# Substitutions in a nanobody against YerC/YecD

The target is the bacterial TrpR-related protein YerC/YecD: MSKLKSDVNDLLFESILKLETLEDAYDFFEDLLTMKEIEAMSQRILAAKRLIEGKTYDQITEETKISSTTLSRVSTCVRYGTGGYKKVLSKTSK

The starting nanobody is: EVQLVESGGGVVQPGRSLRLSCAASGFTFSKYMMHWVRQAPGKGLEWIGNILQDGYTFYNPSLKSLVTISRDDSTNTLYLQMNSLRAEDTAIYYCARADWYGYWGDKFGGFDYWGKGTLVTVSS

Computed backbone of the complex, before any changes:
């Protein structure tokens, strides 16, 4: 069980699970998050996707302007984390 | 030349604490995330954890309560604090530099430089 398990955190994650469309996601996260928070999360998702696709750090930093520290954080989570990035992002290849 | 030199190993009694150091030279230490890895006798490599350029740390969940990683960019030094040591913590401890060009899928891929290691023996 996640160390983050709590009634308050469950409310957050259960709310996210109720989103059905891309428009729902934009509406919800635009209300929930600041623009800066959305940008940071989007960069982390993109970096994770590119790492899973086998792109090099140089390729990712040239393409995205993601900082080396952000890339290090994401790569650590992809390699040594819970597998959450891989679980979600391997399903989104089209 | 990139060099990583571990120190601080030795024989310790169970239950004691030990701090290992890794002196780095030949590269801009502050620009790299750094890792600690260990190898017990007759076993494979075990990732202990890392520390990012900004000081944020990640740990192997099985070791999280026993270890703390820190860095001092002004002295180019990486540290591993180990507490409540047990006989199974007997191992050669290595510091390693992450290679930014590695691909995921290989747990130890992307480590381009390793120290020679320092032996920690926990005798009971």
């Amino acid at each position: 069980m996640s160390k983050l398990k709590s009634d308050v955190n469950d409310l957050l994650f259960e709310s996210i699970l109720k989103l059905e469309t891309l428009e729902d996601a934009y509406d919800f996260f635009e209300d929930l998050l600041t623009m800066k928070e959305i940008e940071a999360m989007s960069q982390r998702i993109l970096a994770a996707k590119r790492l899973i696709e086998g792109k090099t750090y140089d390729q990712i930093t040239e393409e995205t302007k993601i900082s080396s520290t952000t890339l290090s954080r994401v790569s650590t989570c992809v390699r040594y984390g819970t597998g959450g990035y891989k679980k979600v992002l391997s399903k989104t290849s089209k | 030349e990139v060099q990583l030199v571990e120190s601080g190993g030795g024989v310790v009694q169970p239950g004691r604490s030990l701090r290992l150091s890794c002196a780095a030279s030949g590269f801009t230490f502050s620009k790299y995330m750094m890792h600690w890895v260990r190898q017990a006798p007759g076993k494979g490599l075990e990732w202990i954890g890392n520390i990012l350029q900004d000081g944020y740390t990640f740990y192997n969940p099985s070791l999280k309560s026993l270890v703390t990683i820190s860095r001092d960019d002004s002295t180019n030094t990486l540290y591993l604090q180990m507490n409540s040591l047990r006989a199974e913590d007997t191992a050669i401890y290595y510091c390693a530099r992450a290679d930014w060009y590695g691909y995921w899928g290989d747990k130890f891929g992307g480590f381009d430089y390793w120290g020679k290691g320092t032996l920690v023996t926990v005798s009971s």

The site is mostly helical, taking in target Y57, D58 and the stretch from S68 to Y80. The nanobody's CDR2 loop lies against target T69, S72, R73 and T76, while CDR3 reaches Y57, R79 and Y80. Numbering is sequential along each chain, not by an antibody scheme.

All structures and effects on binding here are computed, not measured. Each mutant is built on and compared with the working design, meaning the best so far.

1. What does M to Y at position 33 do, where the binder's methionine rests on target S72? The calculation strongly disfavors it and finds no reliable pose. A rigid ring may not fit where the flexible methionine does.

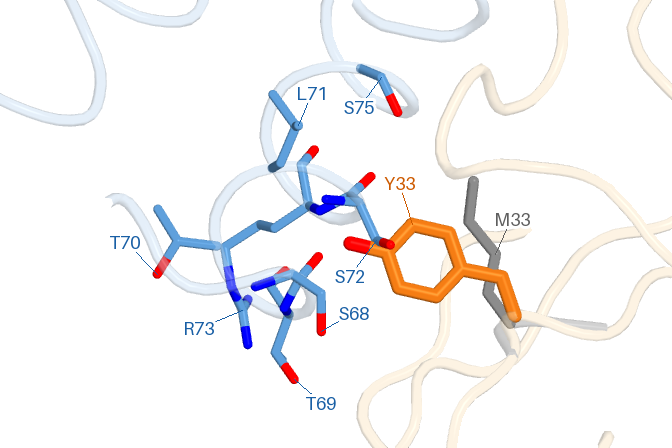
M to Y at position 33, overlaid on the earlier pose near target S72 and R73, with the old side chain gray, the new one orange and target residues blue. The close-ups each come from a single predicted structure, whose polar contacts are dashed; the text goes by what most predictions agree on, which may be fewer bonds.

2. How does Y to D at position 101 fare, replacing a CDR3 ring that grazes target T56 and Y57? The predicted loss is large, and the nanobody cannot be placed with confidence. Repulsion from nearby target D58 is a plausible cause.

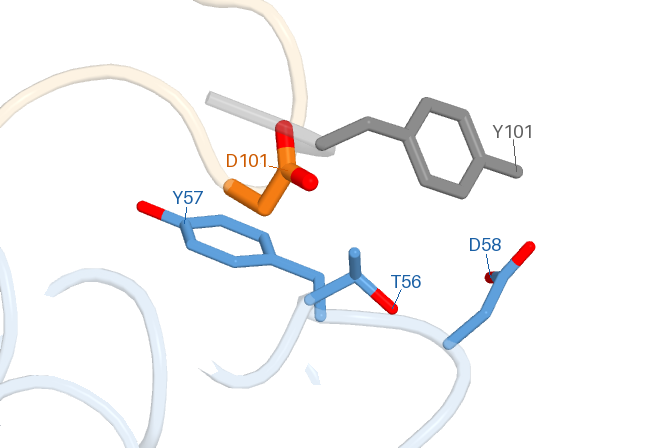
Y to D at position 101, overlaid on the earlier pose beside target T56, Y57 and D58.

3. What about N to T at position 50, where the asparagine hydrogen-bonds to target T76? It is predicted to be very damaging, leaving the pose uncertain. Threonine is also polar, but may be too short to make that bond.

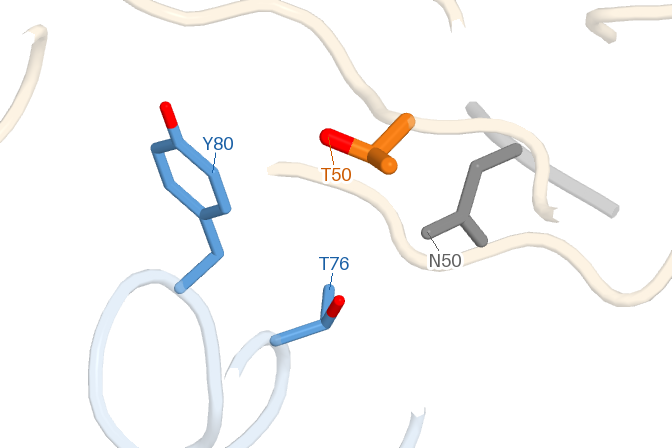
N to T at position 50, with target T76 and Y80.

4. What happens with Y to K at position 101, at that light contact with target T56 and Y57? The calculation favors it, and it becomes the working design. The lysine lies against target D58, and the pose shifts: binder W100 gains a backbone hydrogen bond with D58, and binder W104 meets target L51 and R79. Charge attraction would explain why lysine and aspartate fare so differently.

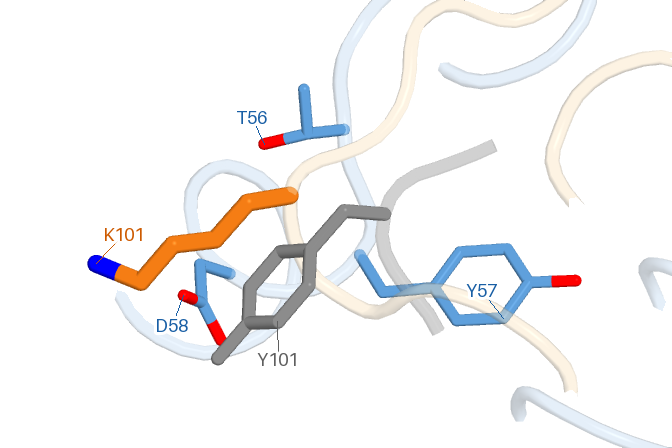
Y to K at position 101, with target T56, Y57 and D58.

5. What comes of G to W at position 109 with F to V at position 111? The glycine makes a backbone hydrogen bond to target R79, and the phenylalanine brushes R79 and Y80. The pair brings a large predicted loss and no dependable pose. Tryptophan may crowd the loop, though either substitution could be responsible.

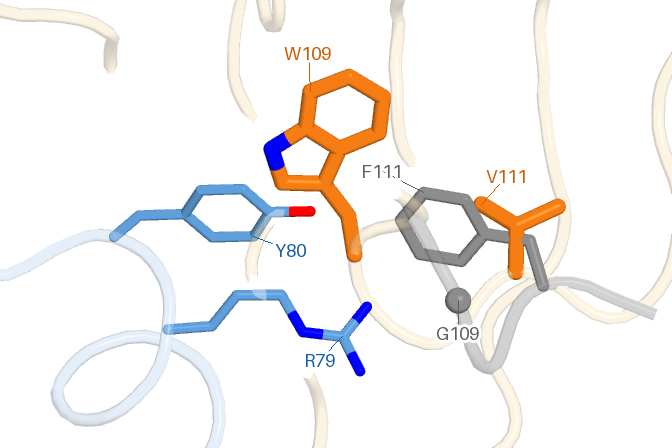
G to W at position 109 and F to V at position 111, overlaid on the earlier pose near target R79 and Y80.

6. How do L to E at position 52 and G to N at position 102 fare? The leucine sits against target S72 and R73, and the glycine skims T56. The mutant is disfavored by the calculation. The glutamate forms a salt bridge with R73, while the asparagine finds no lasting partner. Binder W100 gains contacts, but binder M33, Q53 and D54 lose theirs with target S72 and T69, which may outweigh the gains.

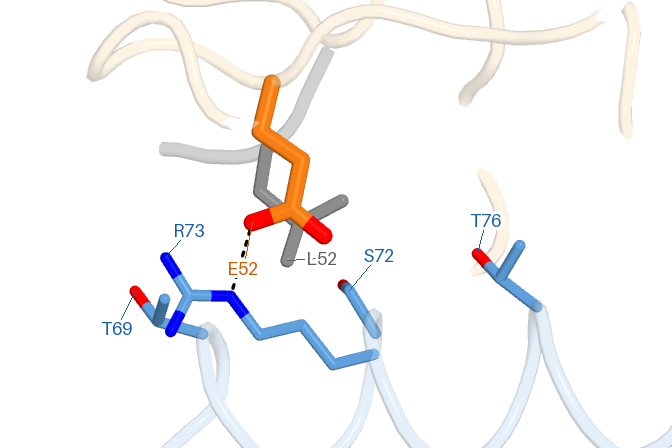
L to E at position 52, with target T69, S72, R73 and T76.

7. What follows from K to Y at position 101 with G to D at position 109? The lysine contacts target D58, and the glycine hydrogen-bonds to R79. The combination is predicted to be severely damaging, with no trustworthy pose. It undoes a favored substitution, and the aspartate may also strain the loop.

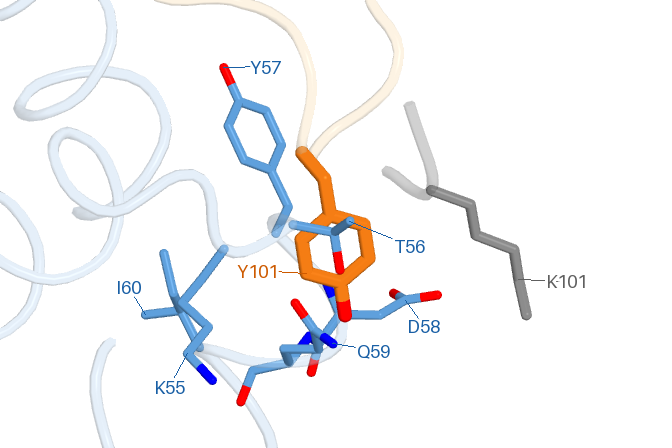
K to Y at position 101, overlaid on the earlier pose near target T56, Y57 and D58.

8. What about W to S at position 104 with K to D at position 107? The tryptophan nestles among target L51, G54, Y57, S75, V78 and R79, and the lysine makes backbone hydrogen bonds to R79 and Y80. The calculation strongly disfavors the pair and settles on no clear pose. Serine probably leaves the ring's space empty, though the charge reversal may contribute.

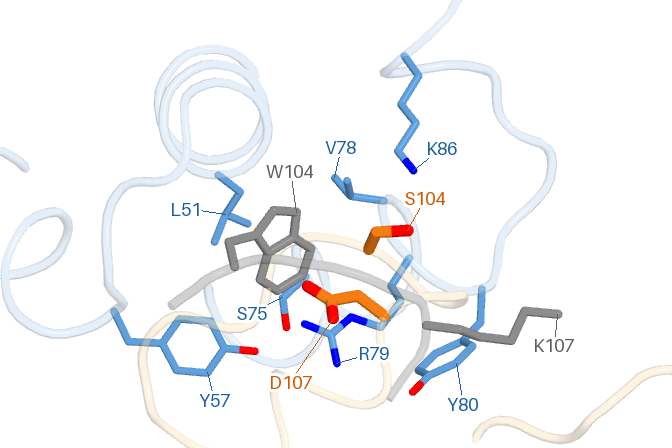
W to S at position 104 and K to D at position 107, overlaid on the earlier pose near target L51, Y57, R79 and Y80.

9. What does Y to E at position 56 do, where the CDR2 tyrosine leans on target R73? It gives a predicted gain and is carried forward. The glutamate forms a salt bridge with R73, which apparently outweighs a lost contact between binder F58 and target C77.

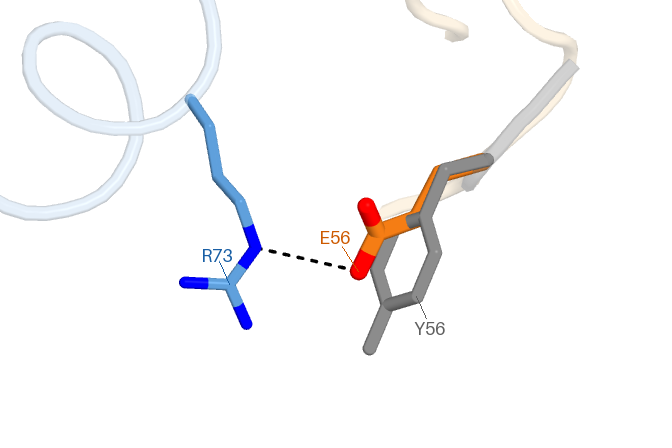
Y to E at position 56, with target R73.

10. How do Q to S at position 53 and W to T at position 104 turn out? The glutamine hydrogen-bonds to target S72, and the tryptophan covers L51, Y57, S75 and R79. A large loss is predicted. The serine only grazes target T69, and the threonine keeps just a backbone bond to R79, which binder Y103 now also touches. Both replacements seem too small to do the same work.

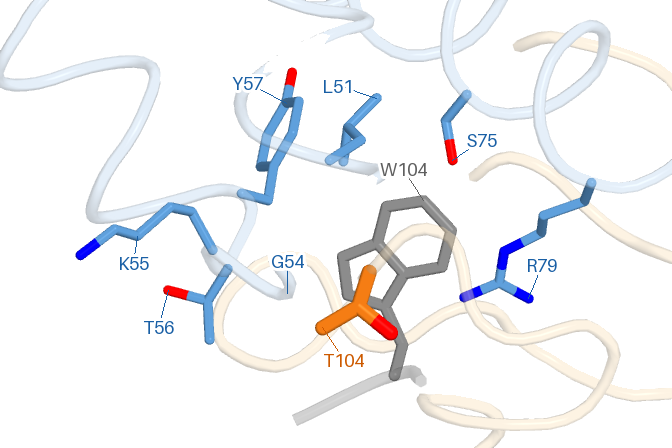
W to T at position 104, with target L51, Y57, S75 and R79.

11. What happens with D to W at position 99 and W to R at position 100? The aspartate lightly touches target Y57, while the tryptophan presses on Y57 and S68 and hydrogen-bonds to D58. The calculation disfavors this mutant. Both new residues make only glancing contact, and binder G109 loses its bond to target R79. A tryptophan one position over apparently cannot stand in for the original.

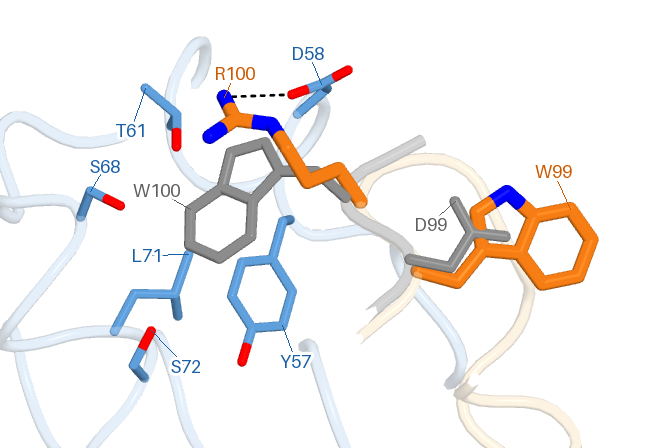
D to W at position 99 and W to R at position 100, with target Y57, D58 and S68.

12. What comes of Y to T at position 103 with F to W at position 108? The tyrosine rests on target G54, and the phenylalanine has no consistent contact. The pair is predicted to be advantageous and joins the working design. The threonine skims target G54 and T56, the tryptophan brushes R79, and the backbone bond from binder K107 moves from target Y80 to R79. The loop may sit better, but neither substitution can be credited alone.

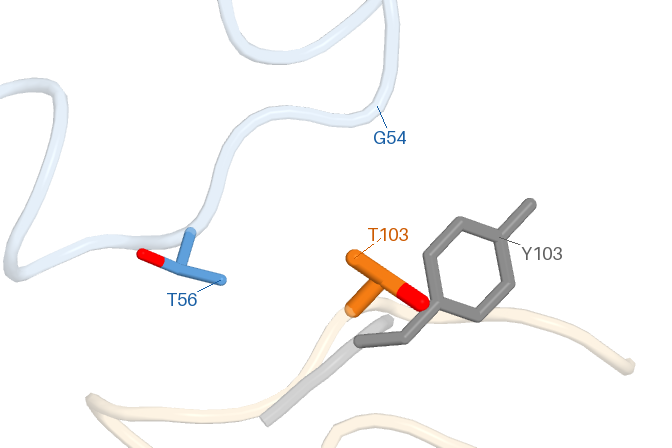
Y to T at position 103, with target G54 and T56.

13. How do K to L at position 31 and W to Y at position 104 fare? The lysine has no stable contact, while the tryptophan lies on target L51, S75, V78 and R79 and hydrogen-bonds to Y57. The result is a predicted loss. The leucine stays unengaged, and the tyrosine gives up S75 and Y57 while bonding to target K86. Binder T103 gains contacts, but binder G109 loses its bond to R79. The smaller ring is the likelier cause.

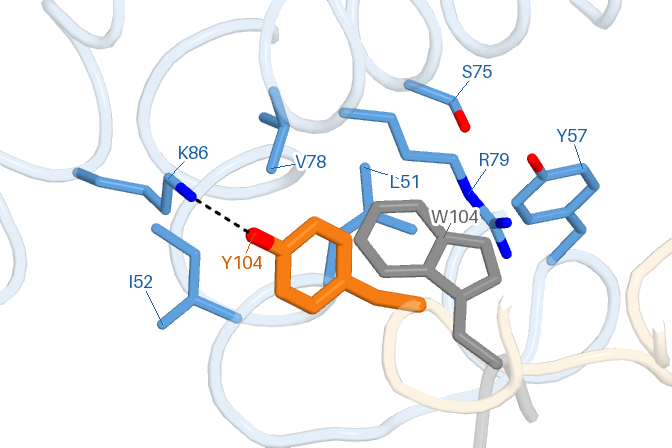
W to Y at position 104, with target L51, Y57, V78, R79 and K86.

14. What does T to L at position 103 do, where the threonine just reaches target G54 and T56? It is predicted to be damaging. Leucine makes the same faint contacts, so they do not explain the result.

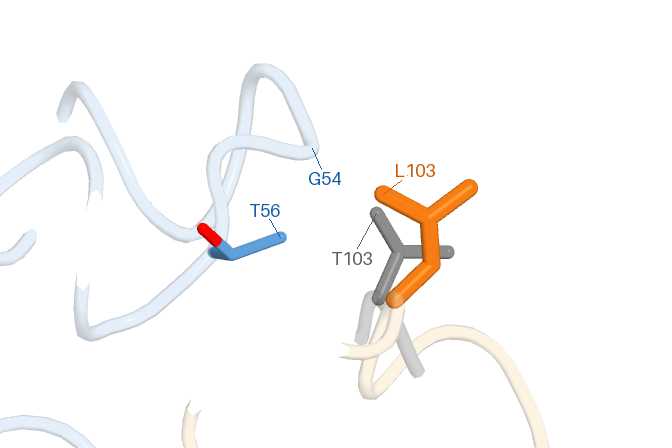
T to L at position 103, with target G54 and T56.

15. What about G to R at position 102, where the glycine grazes target T56? The calculation disfavors it. Arginine touches T56 just as lightly, and binder T103 settles on target G54, but binder W104 loses target L51 and V78, and binder G109 its bond to R79. The loop's shape may depend on glycine's flexibility.

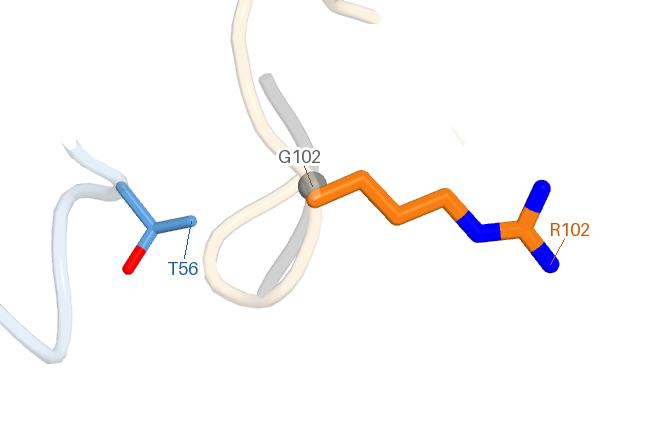
G to R at position 102, with target T56.

16. What follows from G to S at position 109, at the backbone hydrogen bond to target R79? A loss is predicted, and the serine holds no lasting contact. Together with the tryptophan and aspartate mutants, this suggests that even a small side chain disturbs the backbone here.

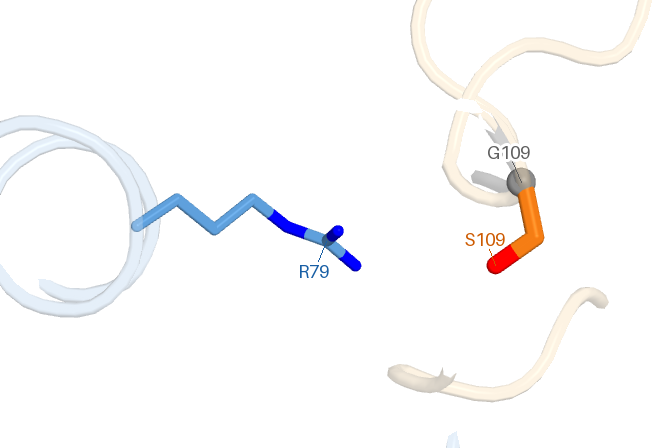
G to S at position 109, with target R79.

The best design overall is mutant 12, which carries E56, K101, T103 and W108. It has a confidently modelled interface and a large predicted gain over the start.

Its sequence is: EVQLVESGGGVVQPGRSLRLSCAASGFTFSKYMMHWVRQAPGKGLEWIGNILQDGETFYNPSLKSLVTISRDDSTNTLYLQMNSLRAEDTAIYYCARADWKGTWGDKWGGFDYWGKGTLVTVSS

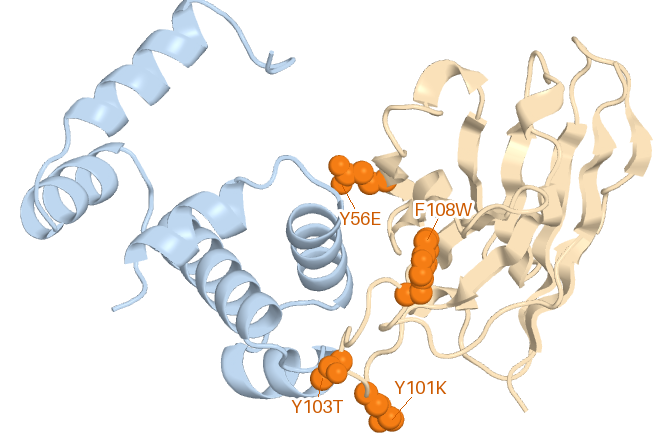
The final complex, with the target pale blue, the binder pale orange and side chains that differ from the start as orange spheres.

What does this target want from a binder? The predictions favor complementary charges in two places: binder E56 against target R73, and binder K101 against target D58. They also favor large aromatics in CDR3, with W100 on target Y57, S68 and L71, and W104 among target L51, S75, V78 and R79.

Along the helix bearing target S72 and T76, the favored design keeps a flexible M33, hydrophobic L52 and F58, and the hydrogen-bonding amides N50 and Q53. Binder K107 and G109 hold target R79 through backbone hydrogen bonds, and T103 and W108 are favored as a pair.

The predictions argue against an acid at binder position 101, tyrosine at 33, threonine at 50, leucine at 103 and side chains in place of the glycines at 102 and 109. Replacing W100 or W104 also looks costly, although that evidence comes only from paired substitutions.